# Fitting an antibody to a cyanobacterial redox protein

The surface this antibody covers is mostly one face of a helix, where proline, leucine, phenylalanine and isoleucine lie beside a few charged residues and an adjoining loop. It belongs to a putative redox protein from Cyanophyceae, annotated as a regulator of disulfide bond formation. All structures and binding outcomes here are computed, and none has been measured.

The target sequence: MNSLSSDTLLLDLRGVSCPLNFIRIKLKLENILSGSILEVWLDPGEPMEQVPESLTMEGCQIESISDHHEFFSIKIRCS

The starting antibody Fv: VH: QVQLVQSGAEVKKPGASVKVSCKASGYTLKGYLMNWVRQAPGQGLEWMGDIFFTINIIQYDKKFQGRVTMTRDTSISTAYMELSRLRSDDTAVYYCARWDVLDKDDTGFDVWGQGTTVTVSS VL: DIQMTQSPSFLSASVGDRVTITCRASQGISKNLAWYQQKPEKAPKRLIYAASNLVSGVPSRFSGSGSGTEFTLTISSLQPEDFATYYCQQSKEYPLTFGQGTKLEIK

Folding the sequences together gives this model.
Amino acid sequence: MNSLSSDTLLLDLRGVSCPLNFIRIKLKLENILSGSILEVWLDPGEPMEQVPESLTMEGCQIESISDHHEFFSIKIRCS
Amino acid sequence: QVQLVQSGAEVKKPGASVKVSCKASGYTLKGYLMNWVRQAPGQGLEWMGDIFFTINIIQYDKKFQGRVTMTRDTSISTAYMELSRLRSDDTAVYYCARWDVLDKDDTGFDVWGQGTTVTVSS
Amino acid sequence: DIQMTQSPSFLSASVGDRVTITCRASQGISKNLAWYQQKPEKAPKRLIYAASNLVSGVPSRFSGSGSGTEFTLTISSLQPEDFATYYCQQSKEYPLTFGQGTKLEIK
């Protein structure tokens, strides 16, 4: 597997309500190198209904969404 | 040194508006919410709302919704709280306080302004 | 909204006493709790964050504990400068809310 996983950072937002979860994602993205991937863990329900849409509206690309049953993992790139 | 310096005391009549400023120095504004907390004479602390400096994300306590406006000017590192249609029970000390939201642990409000006394009297 | 209830609201104590102030949340807040000290005509000062983390520069006689709905602030040996009003505050969810305060006075 030829991965640039050394550039992947994790932000665990399970238990965090909207819009605070989105605020933390935006802040984290501003503190990492442009083009890096941020992995975020979100609860099912409102976080997954709202956070991916909000990120897309802010111009982020969602690279993947993985279902881990009790939470979701999303990988985000912003230029 | 990290500081929050607020504008001076205000005396207002009922029905007027007040705008309190909070100038930040000694740190980079990114990663912080600016909170506004008031305290009526002899009373406890009451959270009013907060504003995120990086993008326009604002939360208000519902009891102030419609009367409070929180803004910021990042070019001069200053947050503002404006409260309209003042009543005598709005007499209080108004504080700004910052909240670091990047820390893994919830930090609470680590730095407070000195407070701004607003007196509403006929 | 999450209501924060402190007890006692008023406490009279002597220098050297061990003092415990409790704070109850109306629903679970994990460890999203801070303690503040406020002296007359001064802004609050943070003592404890994340329920149990002592702020750098705060004397070690202060400690916090608890999780979920019940929290305590303890002063192990009261000093003259500790007479103040103490507040807990939850930051688990909006609106952020404070306890009503505990006024600690000299006996």

Residues are numbered sequentially along each chain, not by an antibody numbering scheme. Each candidate is built from the best design so far and compared with it.

## 1. Heavy-chain F53M

Heavy-chain Phe53 sits in the CDR-H2 loop and has no lasting contact with the target. Could F53M cost the binder some of its grip?

Yes, the predicted grip loosens. The candidate cannot be placed reliably on the target, so contacts offer no explanation, though this position may influence the loop's shape.

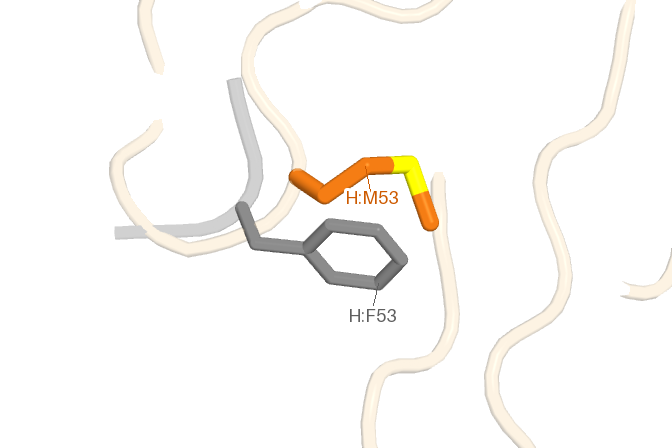
Heavy-chain F53M, with the old side chain gray and the new one orange; target residues, blue in these close-ups, are too distant to appear here. Only one of the repeated predictions is pictured each time, with dashes for its possible hydrogen bonds; a bond that most other predictions lack is treated as absent in the text.

## 2. Heavy-chain T54V

Next door, heavy-chain Thr54 grazes the target's Leu27 and Glu30. Gain, loss or no change from T54V?

Essentially no change is predicted. Valine brushes the same residues, suggesting that the threonine hydroxyl it replaces with a methyl group contributes little. Threonine stays.

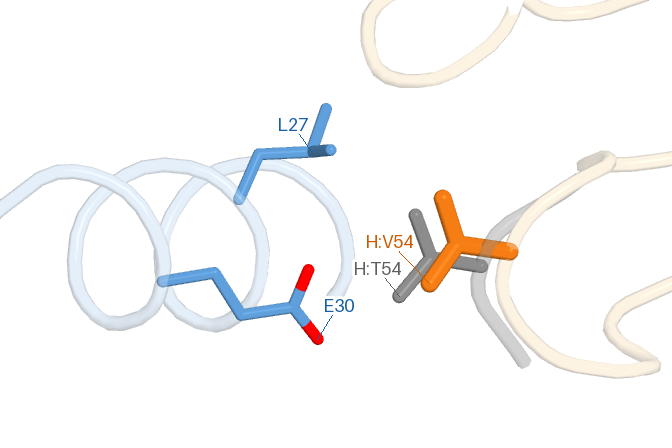
Heavy-chain T54V beside target Leu27 and Glu30.

## 3. Heavy-chain F52M

Heavy-chain Phe52, also in CDR-H2, rests against the target's Ile23 and Leu27. Could F52M boost affinity?

No, predicted binding stays about level. Methionine keeps the Leu27 contact but loses Ile23. Its long, nonpolar side chain may be an adequate stand-in for the ring, but it is not carried forward.

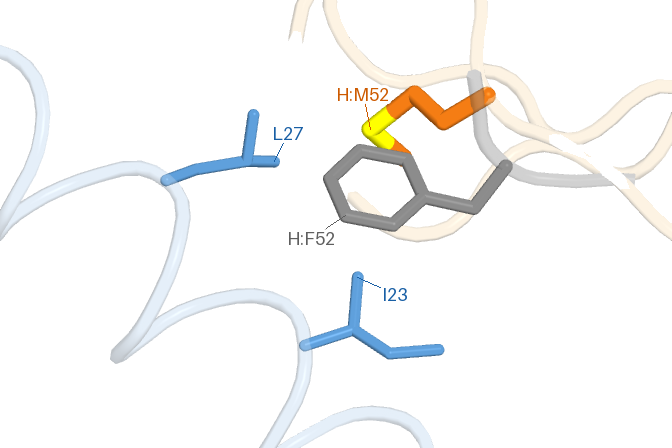
Heavy-chain F52M with target Ile23 and Leu27.

## 4. Heavy-chain G31P

In CDR-H1, heavy-chain Gly31 only skims the target's Leu27. Does G31P improve binding, or is it a liability?

It is a predicted liability. No dependable pose emerges, so the cause is uncertain. Proline may restrict a backbone that needs glycine's freedom, or simply take up too much room.

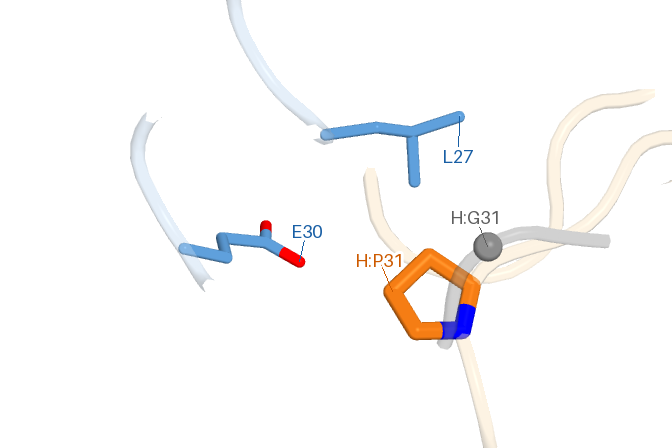
Heavy-chain G31P near target Leu27 and Glu30.

## 5. Heavy-chain K30G

Heavy-chain Lys30, in the same loop, makes glancing contact with the target's Glu30. Is K30G an improvement or a regression over the best design so far?

Neither: its computed binding is on par. Glycine lightly touches target Leu27 instead, and the lysine's charge seems to add little at this stage. Lysine is retained.

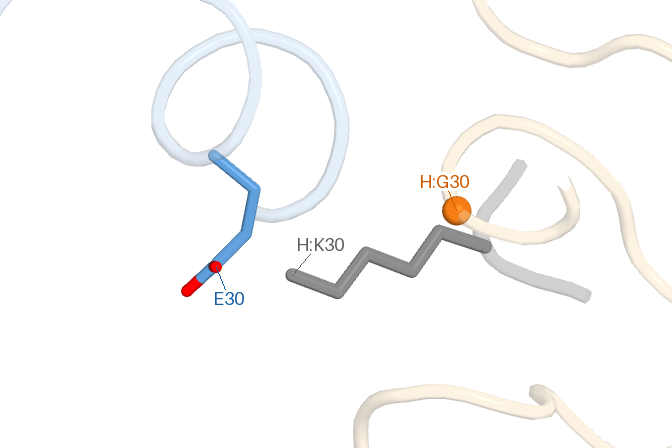
Heavy-chain K30G beside target Glu30.

## 6. Light-chain Y94I

Light-chain Tyr94, in CDR-L3, just reaches the target's Leu20. Does Y94I raise binding?

It doesn't; predicted binding is flat, and tyrosine stays. The candidate's placement is too uncertain to tell whether isoleucine takes over that light contact.

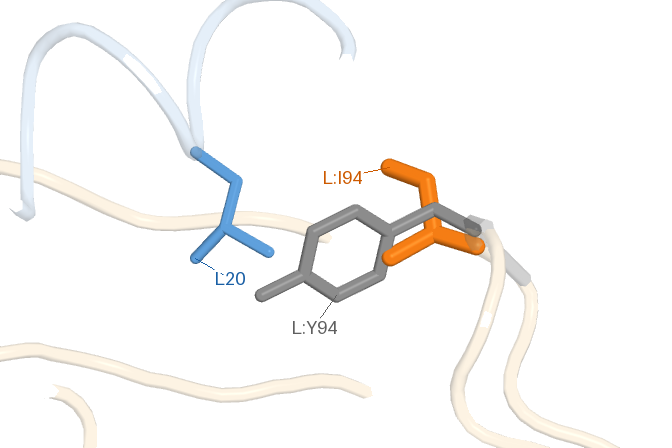
Light-chain Y94I laid onto the earlier design's pose, next to target Leu20.

## 7. Heavy-chain I57F

Heavy-chain Ile57, in CDR-H2, nestles against the target's Pro19, Phe22 and Ile23. Could I57F weaken the binder's hold?

No, the modelled hold is much as before. Phenylalanine preserves the nonpolar character that suits this patch, but without a reliable pose its fit is unknown. Isoleucine remains.

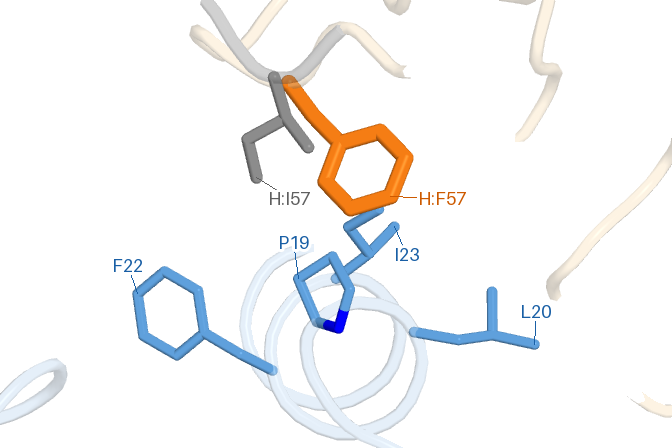
Heavy-chain I57F laid onto the earlier design's pose, with target Pro19, Leu20, Phe22 and Ile23.

## 8. Heavy-chain G31I

This candidate returns to heavy-chain Gly31 and its faint contact with target Leu27. Does G31I bring a gain, a loss or no change?

A predicted loss, with no trustworthy pose. Since proline and isoleucine both fare worse than glycine, this spot may need a very small residue or a flexible backbone.

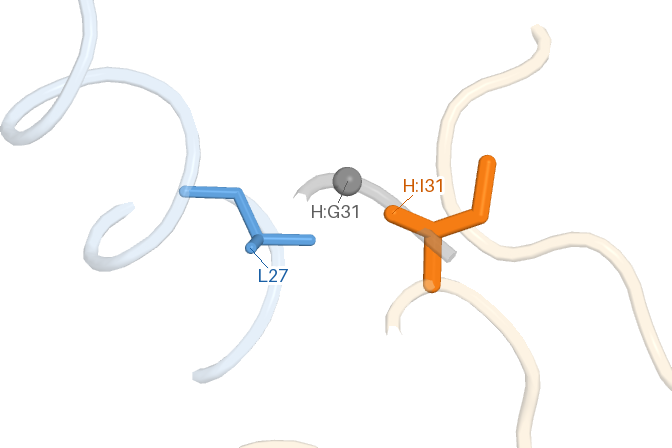
Heavy-chain G31I near target Leu27.

## 9. Heavy-chain I55F

Heavy-chain Ile55, in CDR-H2, leans on the target's Lys26. Could I55F boost affinity for the target?

Yes, predicted binding rises sharply. Phenylalanine keeps the Lys26 contact and extends to target Leu27 and Glu30. Its broad ring probably covers the leucine together with the hydrocarbon stems of the charged side chains. This candidate becomes the best design so far.

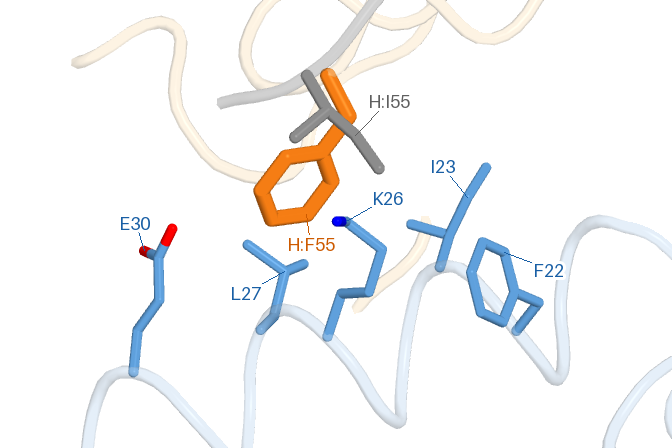
Heavy-chain I55F with target Phe22, Ile23, Lys26, Leu27 and Glu30.

## 10. Heavy-chain W99K

In CDR-H3, heavy-chain Trp99 lies against the target's Leu20. Does W99K help binding, or is it a liability?

It is a liability in the prediction. Lysine finds no stable partner, and light-chain Tyr94 also loses the close contact it now makes with Leu20. A flexible, charged side chain is probably a poor replacement for an aromatic wall around that leucine.

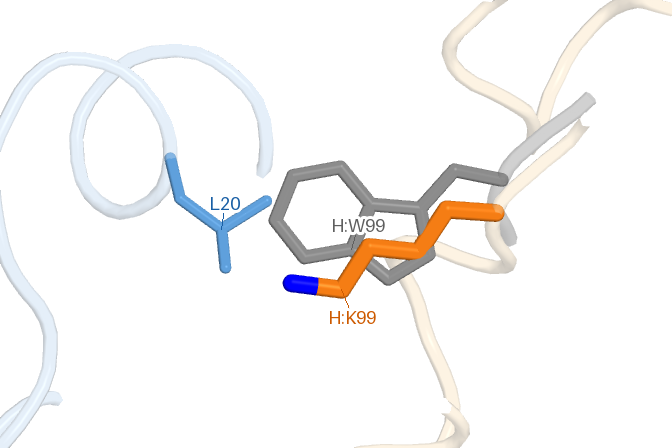
Heavy-chain W99K beside target Leu20.

## 11. Heavy-chain L29V

Heavy-chain Leu29 belongs to CDR-H1 but does not consistently touch the target. Is L29V a step forward or back?

Neither; it is predicted to bind about equally well. Valine also stays out of the interface, and the loop apparently tolerates the shorter side chain. Leucine is kept.

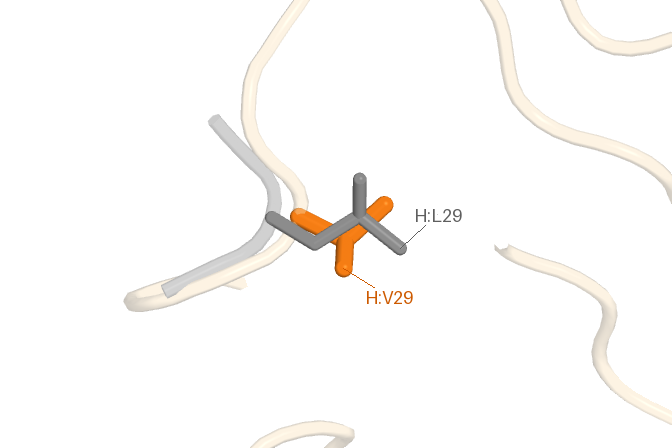
Heavy-chain L29V, with no target residue near enough to show.

## 12. Heavy-chain F55L

Heavy-chain Phe55 spans the target's Lys26, Leu27 and Glu30. Does F55L raise binding?

It doesn't; it lowers predicted binding greatly, and the pose becomes uncertain. With leucine and isoleucine both far behind phenylalanine, being hydrophobic seems insufficient here. The ring's reach and flat shape likely matter.

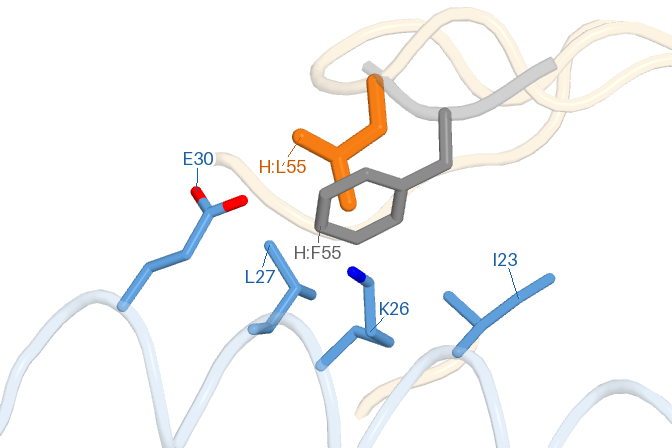
Heavy-chain F55L with target Ile23, Lys26, Leu27 and Glu30.

## 13. Heavy-chain F55E

F55E puts a negative charge where the same heavy-chain ring meets target Lys26, Leu27 and Glu30. Could it cost the binder some grip?

Yes, the computed grip loosens. Glutamate lies against Lys26 and forms a salt bridge with it, but gives up Leu27 and Glu30 and comes near the target's negatively charged Glu58. Lost packing and charge repulsion probably outweigh the new bridge.

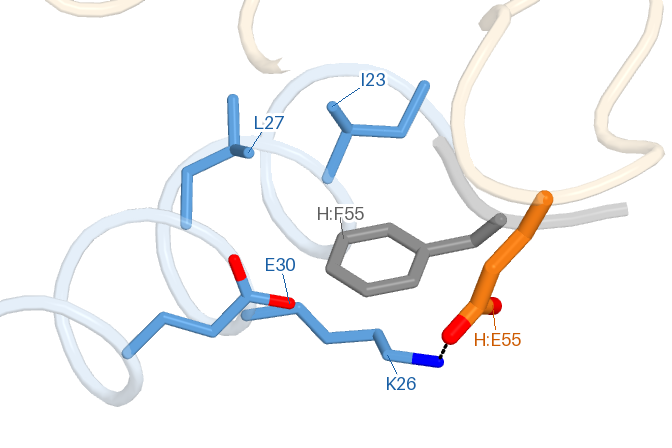
Heavy-chain F55E with target Ile23, Lys26, Leu27 and Glu30.

## 14. Heavy-chain L102Y

Heavy-chain Leu102, in CDR-H3, presses against the target's Leu27. Could L102Y strengthen binding?

No, it is expected to weaken it. Tyrosine still contacts Leu27, but heavy-chain Lys30 and Phe55, which both rest on that residue in the best design so far, no longer do. The larger side chain may crowd its neighbours off a shared surface.

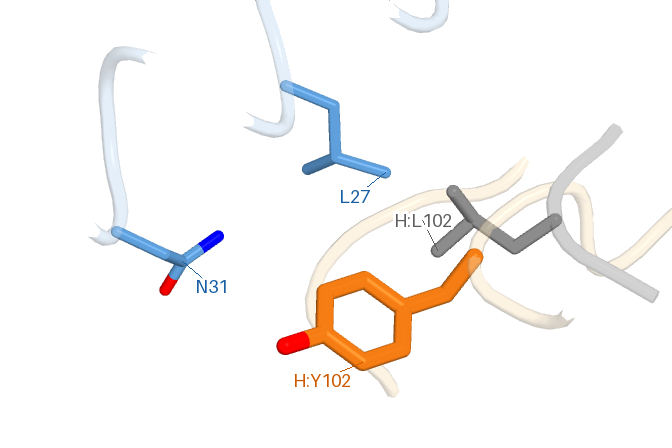
Heavy-chain L102Y near target Leu27 and Asn31.

## 15. Heavy-chain F53P

Heavy-chain Phe53 still makes no persistent contact with the target. Does F53P improve binding, or is it a liability?

It improves predicted binding, and the candidate becomes the best design so far. Proline makes no lasting contact either, so direct interactions do not explain the gain. It may hold CDR-H2 in a useful shape, as flexible methionine would not, although methionine was tried before I55F was present.

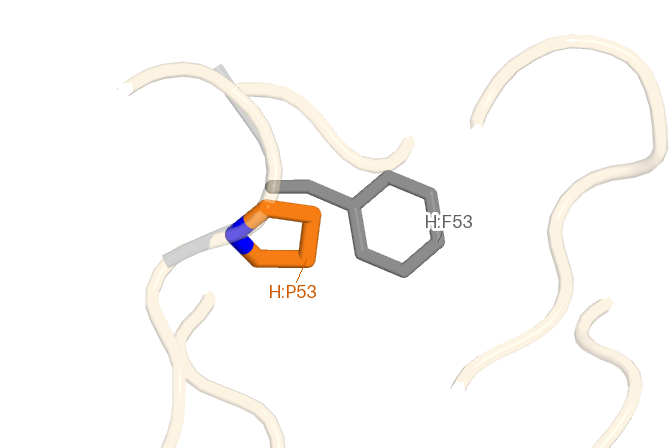
Heavy-chain F53P, with no target residue close enough to appear.

## 16. Heavy-chain F52V

Heavy-chain Phe52 continues to cover the target's Ile23 and Leu27. Is F52V an improvement or a regression?

A predicted regression. Valine touches the same residues, but the pose shifts. Heavy-chain Leu33 gains contact with target Ile23, and heavy-chain Val101 with target Arg24 and Leu27. Meanwhile, heavy-chain Lys30 leaves Leu27, and heavy-chain Ile57 leaves target Pro19 and Phe22. Valine may be too short to preserve the original seating, whereas the longer methionine was tolerated in the starting design.

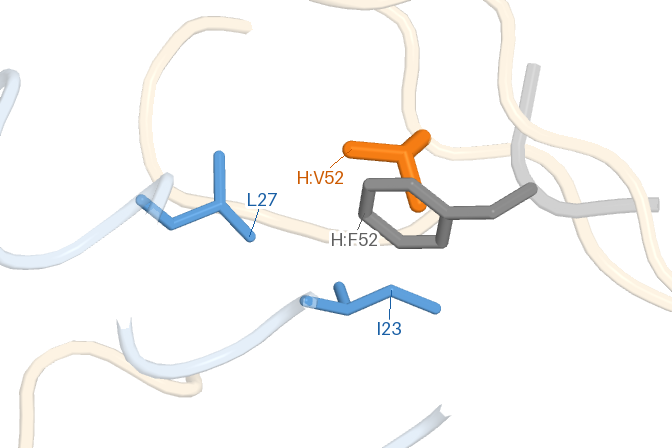
Heavy-chain F52V with target Ile23 and Leu27.

## 17. Heavy-chain I57L

Heavy-chain Ile57 contacts the target's Pro19, Phe22 and Ile23, and I57L moves the branch point of its side chain. Does that raise binding?

It doesn't; computed binding falls. Leucine keeps Phe22 and Ile23 but loses Pro19. Because the two isomers are so similar in size and chemistry, shape is the likely cause.

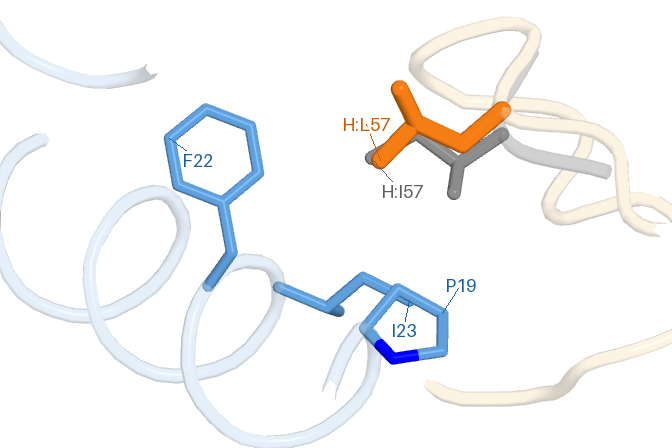
Heavy-chain I57L with target Pro19, Phe22 and Ile23.

## 18. Light-chain K92N

Light-chain Lys92, in CDR-L3, hydrogen-bonds to the backbone of target Gly15, while its own backbone bonds to target Ser17. Could K92N loosen the binder's hold?

Yes, the predicted hold weakens. Asparagine preserves the backbone bond to Ser17 but loses the bond to Gly15, probably because it cannot reach as far. Lysine stays.

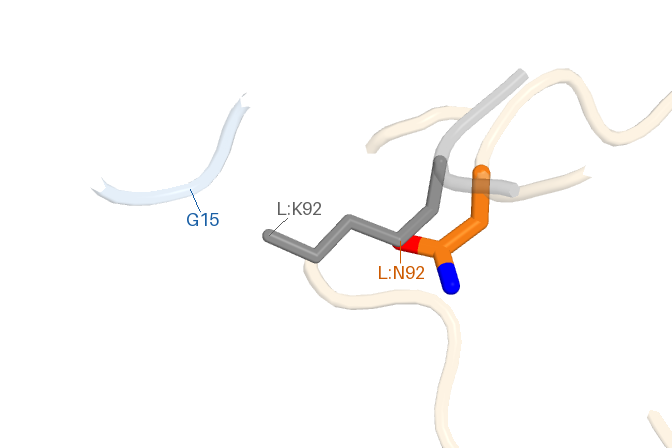
Light-chain K92N beside target Gly15.

## The resulting design

The best design overall carries heavy-chain F53P/I55F. It is predicted to bind far better than the starting antibody, with moderate confidence in the modelled interface.

Its sequence: VH: QVQLVQSGAEVKKPGASVKVSCKASGYTLKGYLMNWVRQAPGQGLEWMGDIFPTFNIIQYDKKFQGRVTMTRDTSISTAYMELSRLRSDDTAVYYCARWDVLDKDDTGFDVWGQGTTVTVSS VL: DIQMTQSPSFLSASVGDRVTITCRASQGISKNLAWYQQKPEKAPKRLIYAASNLVSGVPSRFSGSGSGTEFTLTISSLQPEDFATYYCQQSKEYPLTFGQGTKLEIK

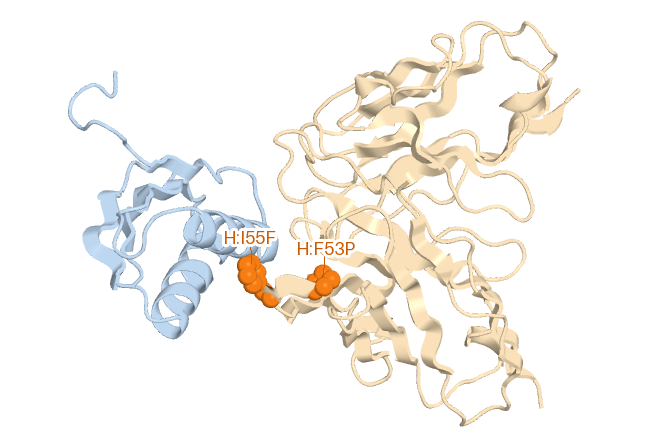
The final complex, with the target pale blue, the binder pale orange and the heavy-chain F53P/I55F side chains as orange spheres.

## What this target wants from a binder

The predictions favor closely fitted nonpolar side chains along the target helix, especially from CDR-H2. Heavy-chain position 55 does best with an aromatic ring across target Lys26, Leu27 and Glu30. Heavy-chain position 52 suits a large hydrophobic residue near target Ile23 and Leu27. Heavy-chain Ile57 fits target Pro19, Phe22 and Ile23, with heavy-chain Gln59 also meeting Pro19. Proline is favored at heavy-chain position 53, perhaps because it shapes the loop.

Around this core, heavy-chain Trp99 and light-chain Tyr94 flank target Leu20, and heavy-chain Leu102 meets target Leu27. Long, positively charged side chains serve the edges: light-chain Lys92 reaches the target loop, and heavy-chain Lys30 rests on Leu27 while forming a salt bridge with target Glu30. The value of that bridge is uncertain, since removing the lysine from the starting design made little difference.

On the heavy chain, the predictions argue against proline or isoleucine at 31, valine at 52, methionine at 53, aliphatic or acidic residues at 55, leucine at 57, lysine at 99 and a bulky tyrosine at 102. They also disfavor shortening light-chain Lys92 to asparagine. Above all, they favor extending coverage of the helix while preserving the packing already there.